# Editing a nanobody against a molybdopterin synthase sulfur carrier subunit

The target was the molybdopterin synthase sulfur carrier subunit from Synechococcales.

Target sequence: MAVSADLPSQVQVRLFAGLREAMGWSEQLVELAPAADATPHQLWRQLGLQPAHPPAGVRVAINQQFATWDASLAAGDELAFLPPISGG

Starting nanobody binder, numbered sequentially along the chain: EVQLLESGGGEVQPGGSLRLSCAASGFTFSDYTMSWYRQAPGKQREWVSTINFEGYTTYAESVKGRFTISRDNAKNTLYLQMSSLRAEDTAVYYCAAWDPSDEEIFGPAYWGQGTLVTVKP

The predicted pose of the binder on its target:
Amino acid sequence: MAVSADLPSQVQVRLFAGLREAMGWSEQLVELAPAADATPHQLWRQLGLQPAHPPAGVRVAINQQFATWDASLAAGDELAFLPPISGG
Amino acid sequence: EVQLLESGGGEVQPGGSLRLSCAASGFTFSDYTMSWYRQAPGKQREWVSTINFEGYTTYAESVKGRFTISRDNAKNTLYLQMSSLRAEDTAVYYCAAWDPSDEEIFGPAYWGQGTLVTVKP
């Protein structure tokens, strides 16, 4: 590693199903803000996903276990956003 | 009526730079998350970069460190500064807008017509 600064704390974010298709990407490393706890809601907003409020049909999982939108994330965690499969 | 009009495309040598612009009208630009996508001939459209309404940016791995997305809310304009261009960056580049009032659809609601970027071999 050739960087001269500390590596930032990061969470691997994964998008599934219609989110992946709509956004055009399936995973990104997202830096955690050092001064605030990161939550699925905060990362959703930081990534520019819409709607800005947690949508009712989207579930979140941290390290393959379902979690709340307000759960705390830690460096090295994997966060998945799991939308419903479209009815159409 | 929502309109997104891209400009700034053209031909460039490998290693060169271009700045794309997207002029937006018909909506409150500062409330919208904005993205760039691209489509090379014969390929599926792929995501390039996103800037949310608060200015947070994300990039596809293939363009990190070479492309910079930005916005000027006073001018209702989205930009993509491209540098260190490579032949694989040749594509039609599209501006896209995400409707913040749409609670049912994940994905951009509005698309521009595109601007062609050709990186000569």

All structures and binding outcomes here were computed predictions, and none was measured experimentally.

1. The first trial put tyrosine in place of Trp98, leucine in place of Phe106, glutamine in place of Gly107 and glycine in place of Pro108, all in the binder's CDR3 loop. Trp98 had rested against target Met23 and Gln50, while the others grazed target Ala22. The bottom line was that predicted binding was about unchanged, so the starting design remained the running best. Leu106 nestled among target Leu19, Ala22, Met23, Leu49 and Gln50, forming a backbone hydrogen bond with the last, but Tyr98 lost target Met23. Gains and losses may have cancelled.

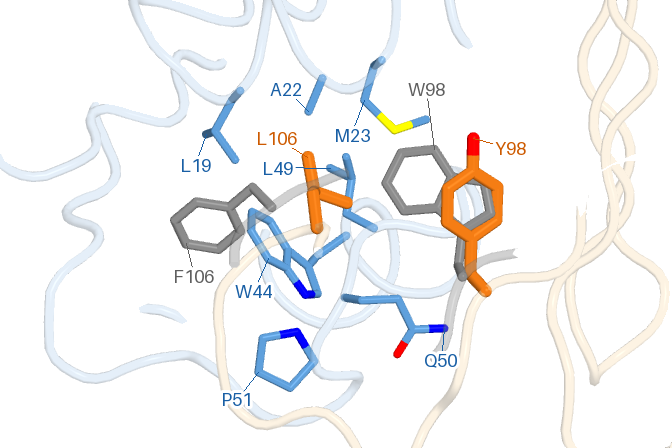
Leucine in place of Phe106 and tyrosine in place of Trp98 near target Met23 and Gln50, with old side chains gray, new ones orange and target residues blue. Each close-up shows one of several predicted models, with close polar atoms joined by dashes; the discussion ignores those that don't recur across predictions.

2. Valine went in place of Thr33, a CDR1 residue that had lain against target Gly48. The call was that predicted binding went down, and the edit was dropped. The variant could not be placed reliably on the target, so contacts could not explain the cost of exchanging a hydroxyl for a methyl group.

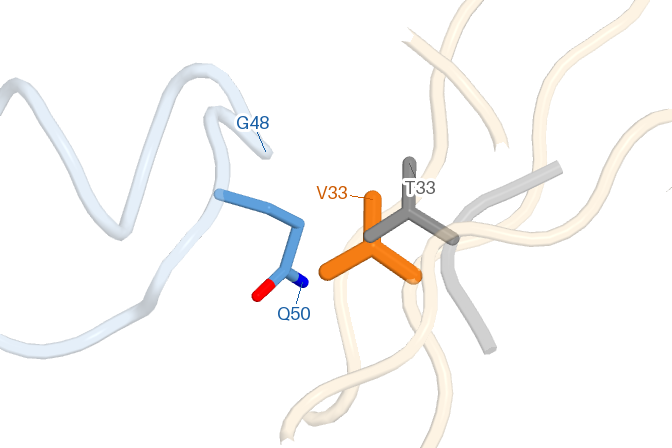
Valine in place of Thr33, near target Gly48 and Gln50.

3. This trial combined isoleucine in place of Phe29 in CDR1 with arginine in place of Trp98, serine in place of Asp99 and valine in place of Phe106. Phe29 had made no lasting contact, Trp98 had leaned on target Met23 and Gln50, and Asp99 and Phe106 had brushed target Gln50 and Ala22, respectively. The set was predicted to be a wash and was not kept. Its binding geometry was too uncertain to interpret.

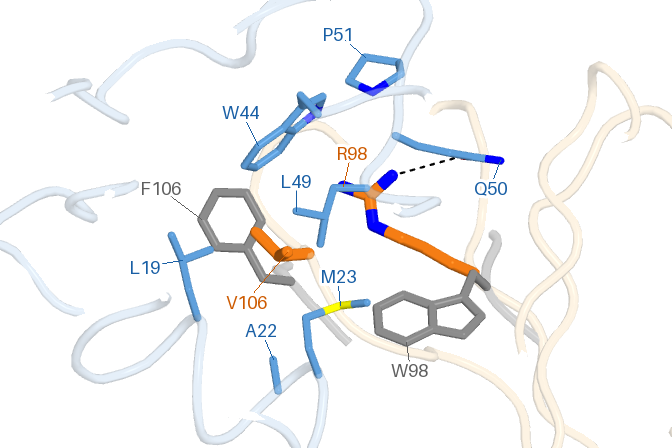
Arginine in place of Trp98 and valine in place of Phe106, near target Ala22, Met23 and Gln50.

4. Arginine in place of Thr50 and histidine in place of Asn52, both in CDR2, accompanied arginine in place of Trp98 and methionine in place of Phe106. Thr50 had grazed target Leu47, Asn52 had hydrogen-bonded to the backbone of target Arg45, and the CDR3 pair had the contacts described above. Here the edits lowered predicted binding and were discarded. No dependable pose emerged, though the larger CDR2 side chains may have crowded the interface.

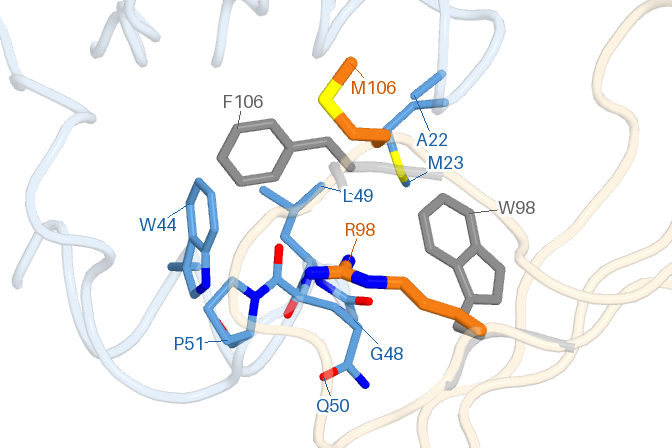
Methionine in place of Phe106 and arginine in place of Trp98, overlaid on the earlier pose near target Met23 and Gln50.

5. Tyrosine went in place of Phe53, a CDR2 residue that had only skimmed target Arg45. The bottom line was essentially unaffected binding in the prediction, and the running best stood. Tyr53 settled against target Ala52, a contact that apparently added little.

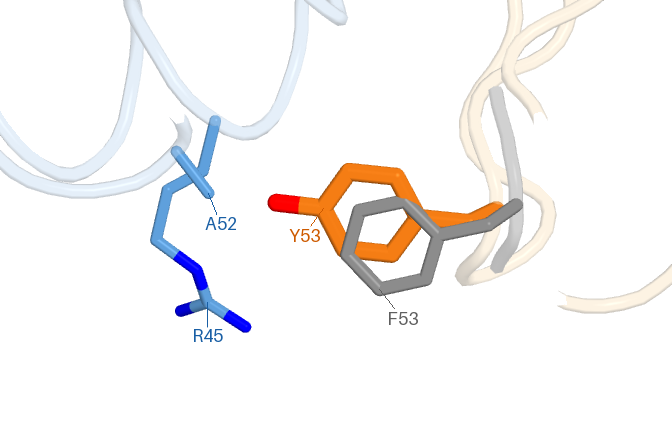
Tyrosine in place of Phe53, near target Arg45 and Ala52.

6. Next came threonine in place of Asn52, arginine in place of Trp98, serine in place of Asp102 and valine in place of Phe106. Asn52 had bonded to target Arg45's backbone, Trp98 had met target Met23 and Gln50, and Asp102 and Phe106 had brushed target Pro51 and Ala22, respectively. The call was that predicted binding went up, making this the running best. Arg98 hydrogen-bonded to the backbone of target Gly48, and binder Glu103 to target His53, although position 52 lost its bond and binder Thr33 loosened from target Gly48. Arginine readily donates hydrogen bonds to backbone carbonyls, but Arg98 and Val106 had brought no gain in trial 3, so the combination probably mattered.

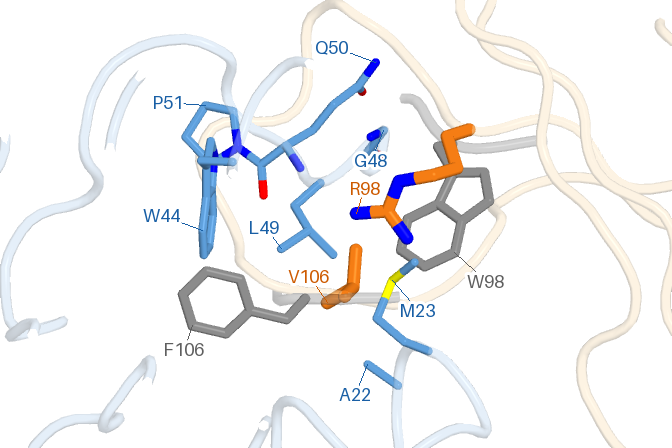
Arginine in place of Trp98 and valine in place of Phe106, near target Ala22, Gly48 and Gln50.

7. Asparagine went in place of Thr58, which had sat against target Leu47 from CDR2. The edit was likely an improvement, by prediction, and was carried forward. Asn58 kept that contact and added a hydrogen bond to the backbone of target Gln46. Its amide extends farther than threonine's hydroxyl, which plausibly brought the backbone within reach.

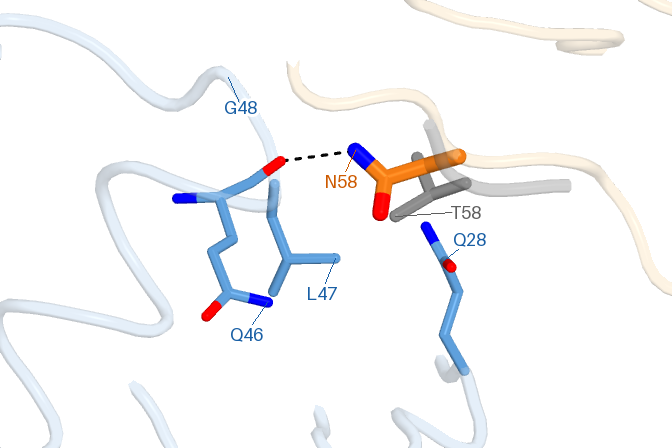
Asparagine in place of Thr58, near target Gln46 and Leu47.

8. This trial put valine in place of Thr33, tyrosine in place of Phe53 and, in CDR3, proline in place of Ala109. Thr33 had lightly touched target Gly48 and Gln50, while the others had no stable contact. Here the edits raised predicted binding greatly, and all three entered the running best. Val33 pressed on target Gly48, Tyr53 grazed target Arg45 and Ala52, and Pro109 stayed clear. Elsewhere in CDR3, Arg98 hydrogen-bonded to target Ala22's backbone, Asp99's backbone bonded to target Gln50, and Ile105 moved from target Leu19 to target Pro55. Proline restricts backbone motion and may have organized the loop, especially as neither companion edit had helped alone in the starting design. However, no trial isolated it.

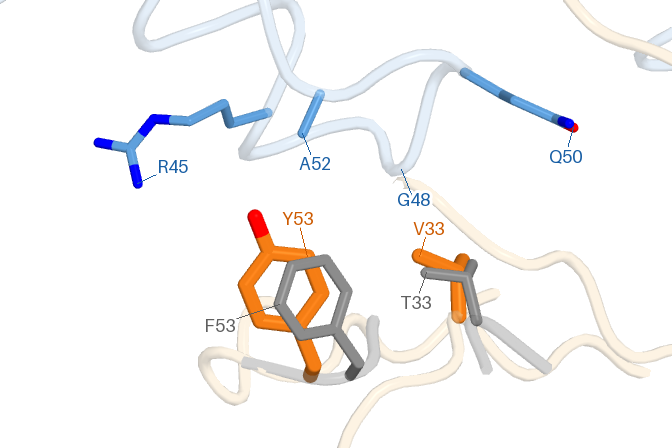
Valine in place of Thr33 and tyrosine in place of Phe53, near target Arg45, Gly48 and Ala52.

9. Threonine in place of Val33, asparagine in place of Thr52 and phenylalanine in place of Val106 restored three starting residues. Val33 had contacted target Gly48, and Thr52 had skimmed target Arg45, Gln46 and Gly48. Val106 had by now lodged among target Leu19, Ala22, Met23 and Trp44, with a backbone bond to target Gln50. The bottom line was little change in predicted binding, so the reversions were not kept. Thr33 also met target Gly48, Asn52 regained its bond to target Arg45, and Phe106 lay against target Gly18, Leu19 and Pro83. Target Gln50 lost its bond with binder Asp99 but gained one with binder Arg98, suggesting a different, comparable arrangement.

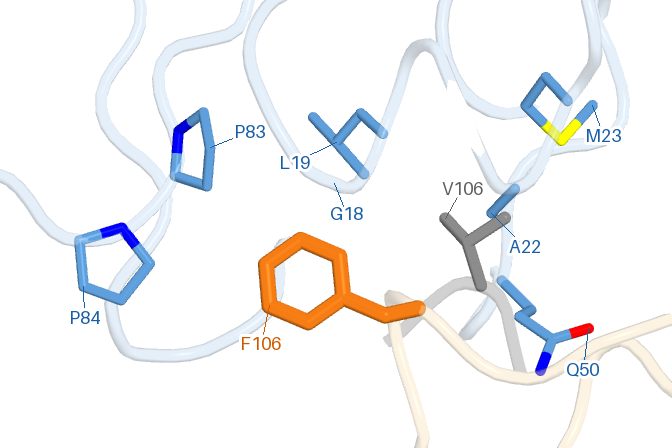
Phenylalanine in place of Val106, near target Gly18, Leu19 and Pro83.

10. Isoleucine went in place of Phe29, which had no persistent contact with the target. The call was that predicted binding stayed flat, and phenylalanine was retained. Ile29 made no lasting contact either, as might be expected of a hydrophobic exchange outside the interface.

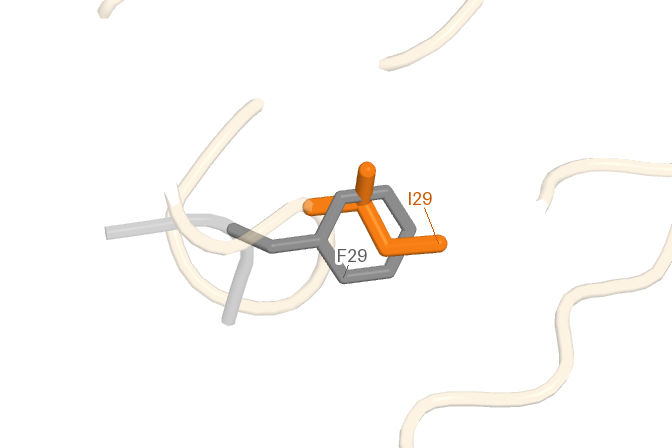
Isoleucine in place of Phe29, with no target residue close enough to draw.

11. Aspartate went in place of Ser101, a CDR3 residue without a regular partner on the target. The edit was likely a wash for predicted binding and was left behind. Asp101 found no partner either, so its added charge probably faced solvent.

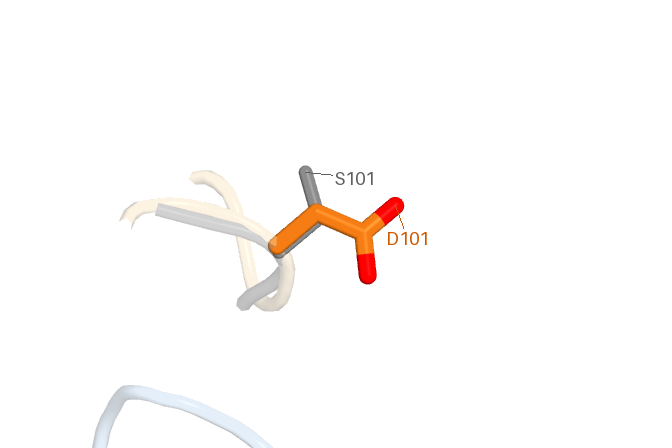
Aspartate in place of Ser101, with no target residue near enough to show.

12. This trial put leucine in place of Arg98, alanine in place of Glu103 and serine in place of Gly107. Each had made a hydrogen bond: Arg98 to target Ala22's backbone, Glu103 to target His53, and Gly107, through its own backbone, to target Gln50. Here the edits lowered predicted binding sharply and were rejected. Leu98 rested on target Gln50, but Ala103 and Ser107 had no stable contacts. Binder Asp99 also lost target Gln50, and binder Val106 lost target Met23. Removing several polar links together probably loosened the loop.

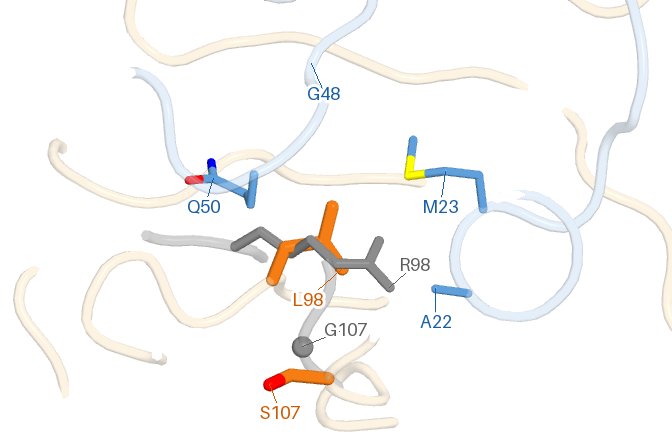
Leucine in place of Arg98 and serine in place of Gly107, near target Ala22 and Gln50.

13. Serine in place of Gly107 was then tried alone, where the binder's backbone had bonded to target Gln50. The bottom line was poorer predicted binding, so glycine stayed. That bond vanished, as did binder Asp99's bond to the same residue. Binder Val106 slid from target Leu19 and Met23 to target Gly18, and binder Ile105 picked up target Pro83. Glycine's small size or backbone freedom probably let the loop seat closely. The loss was smaller than in trial 12, suggesting that at least one other edit there had also hurt.

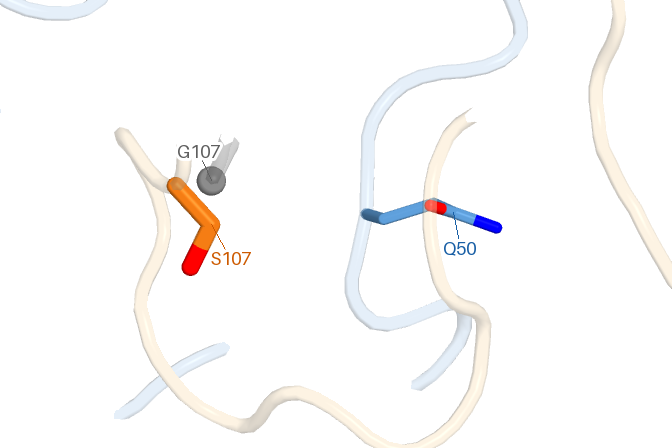
Serine in place of Gly107, near target Gln50.

14. Tyrosine went in place of Ile105, which had lain against target Pro55 and Val58. The call was that predicted binding fell, and isoleucine was kept. Tyr105 held both contacts and added target Leu19 and Pro83, but neighboring binder Val106 lost target Met23 and its backbone bond to target Gln50. The larger ring seemed to gain contacts by displacing more useful ones.

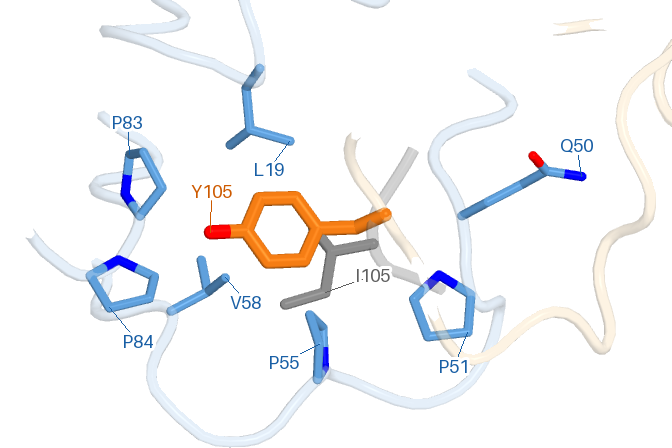
Tyrosine in place of Ile105, near target Leu19, Pro55, Val58 and Pro83.

15. Next came lysine in place of Tyr53, arginine in place of Pro100, lysine in place of Glu103 and tyrosine in place of Gly107. Tyr53 had grazed target Arg45 and Ala52, and Pro100 had shared a backbone hydrogen bond with the latter. Glu103 and Gly107 had bonded to target His53 and Gln50, respectively. The set was predicted to be a major setback and was dropped. With no trustworthy pose, the cause remained open, but added positive charge near target Arg45 and the loss of binder Gly107 were both plausible.

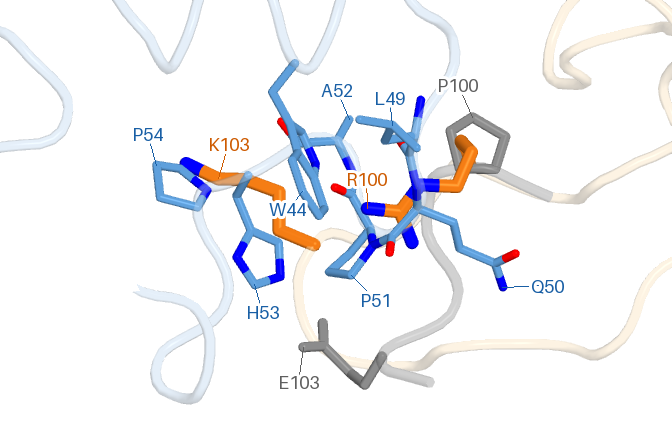
Arginine in place of Pro100 and lysine in place of Glu103, overlaid on the earlier pose near target Ala52 and His53.

16. This trial put tyrosine in place of Thr50, aspartate in place of Glu54, methionine in place of Pro100 and threonine in place of Glu104. Thr50 had brushed target Leu47, Glu54 had formed a salt bridge with target Arg45, Pro100 had bonded to target Ala52, and Glu104 had skimmed target Gln50 and Pro51. Here the edits lowered predicted binding steeply, and none was kept. The variant's placement was uncertain. The shorter aspartate might have strained the salt bridge, or losing proline might have slackened CDR3, but neither was tested alone.

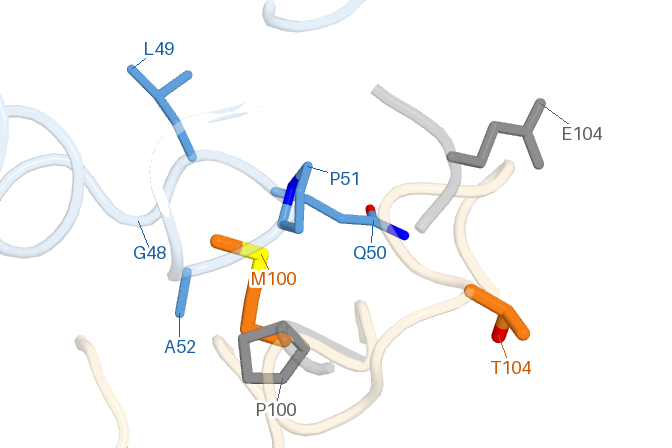
Methionine in place of Pro100 and threonine in place of Glu104, overlaid on the earlier pose near target Gln50, Pro51 and Ala52.

17. Arginine went in place of Thr52, which had lightly touched target Arg45, Gln46 and Gly48. The bottom line was much poorer predicted binding, and threonine remained. No reliable pose was found, but a long, positive side chain could have crowded this site or repelled target Arg45. Crowding would also fit the tolerance of small threonine and asparagine here, and the decline of the histidine-containing variant in trial 4.

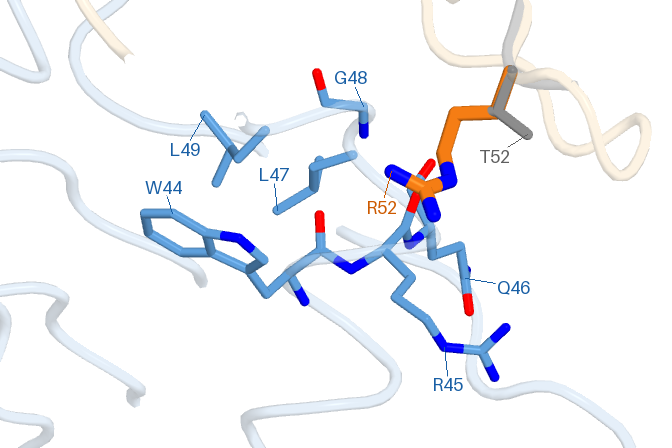
Arginine in place of Thr52, overlaid on the earlier pose near target Arg45, Gln46 and Gly48.

18. Asparagine in place of Thr52 came with proline in place of Asp99 and proline in place of Ser102. Thr52 had made the light contacts just described, while Asp99's backbone and Ser102 had both hydrogen-bonded to target Gln50. The call was that predicted binding went far down, and the set was discarded. New contacts could not be assigned with confidence. Since Asn52 had been tolerated in trial 9, the prolines were the likelier cause: proline cannot donate a hydrogen bond and may have distorted the loop.

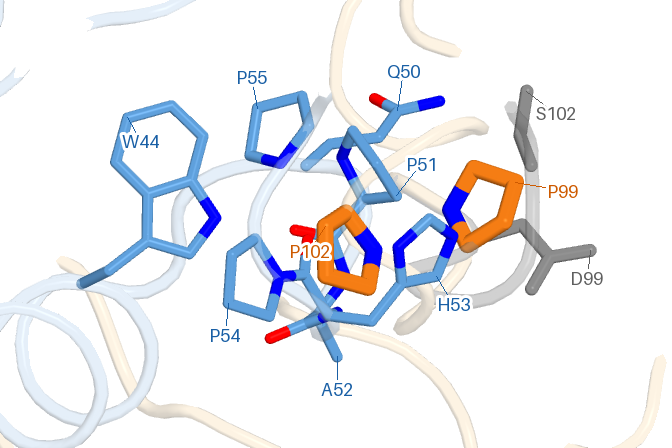
Proline in place of Ser102 and of Asp99, overlaid on the earlier pose near target Gln50, Pro51 and His53.

19. Tyrosine went in place of Glu104, a CDR3 residue in glancing contact with target Gln50 and Pro51. The edit was likely a setback for predicted binding and was not adopted. Tyr104 touched the same residues just as lightly, while binder Glu103 lost its hydrogen bond to target His53. As in trial 14, the cost appeared to fall on a neighbor.

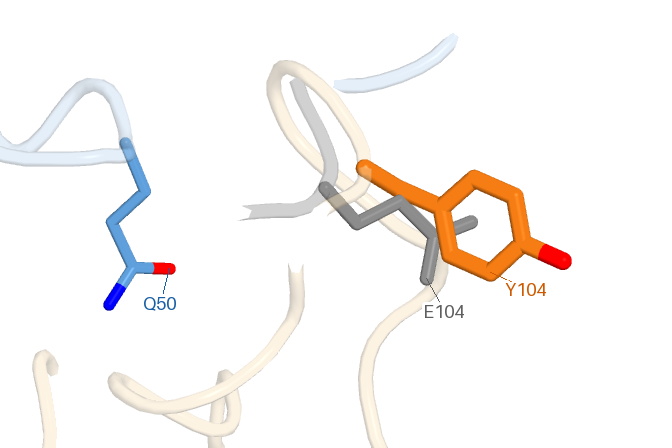
Tyrosine in place of Glu104, near target Gln50.

The overall best was the design from trial 8, which differed from the start by carrying Val33, Thr52, Tyr53, Asn58, Arg98, Ser102, Val106 and Pro109. Its predicted binding was far better than that of the starting design, though its interface was modelled with only moderate confidence.

Final sequence: EVQLLESGGGEVQPGGSLRLSCAASGFTFSDYVMSWYRQAPGKQREWVSTITYEGYTNYAESVKGRFTISRDNAKNTLYLQMSSLRAEDTAVYYCAARDPSSEEIVGPPYWGQGTLVTVKP

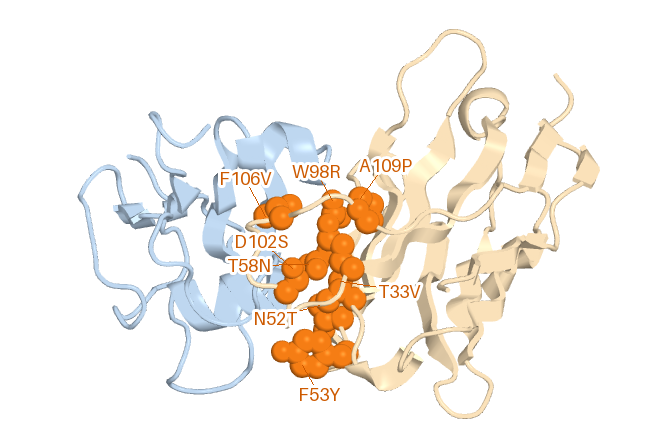
The whole final complex, with the target pale blue, the binder pale orange and side chains that differ from the start as orange spheres.

Taken together, the predictions favored a CDR3 shaped around target Gln50, which hydrogen-bonded with binder Ser102 and the backbones of binder Asp99, Val106 and Gly107. Hydrophobic side chains of moderate size accompanied these bonds, with binder Ile105 on target Pro55 and Val58, and binder Val106 on target Leu19, Ala22, Met23 and Trp44. Position 106 also accommodated leucine or phenylalanine in some combinations. The favored loop had a hydrogen-bond donor, Arg98, for target Ala22's backbone, an acidic Glu103 for target His53, and Pro100 paired by its backbone with target Ala52.

In CDR2, the predictions favored a small residue at 52 and an asparagine at 58 that could reach target Gln46's backbone. The best design also retained binder Glu54's salt bridge to target Arg45 and binder Tyr56's contacts with target Gln42 and Gln46. Its framework residues Tyr37 and Trp47 covered the target stretch from Met23 to Trp25, although these three aromatics were never varied.

The predictions argued against arginine at binder position 52, replacing binder Gly107, and tyrosine at binder position 104 or 105. Less certainly, because the edits came in groups, they also disfavored prolines at binder positions 99 and 102 and removing the polar side chains at 98 and 103 together.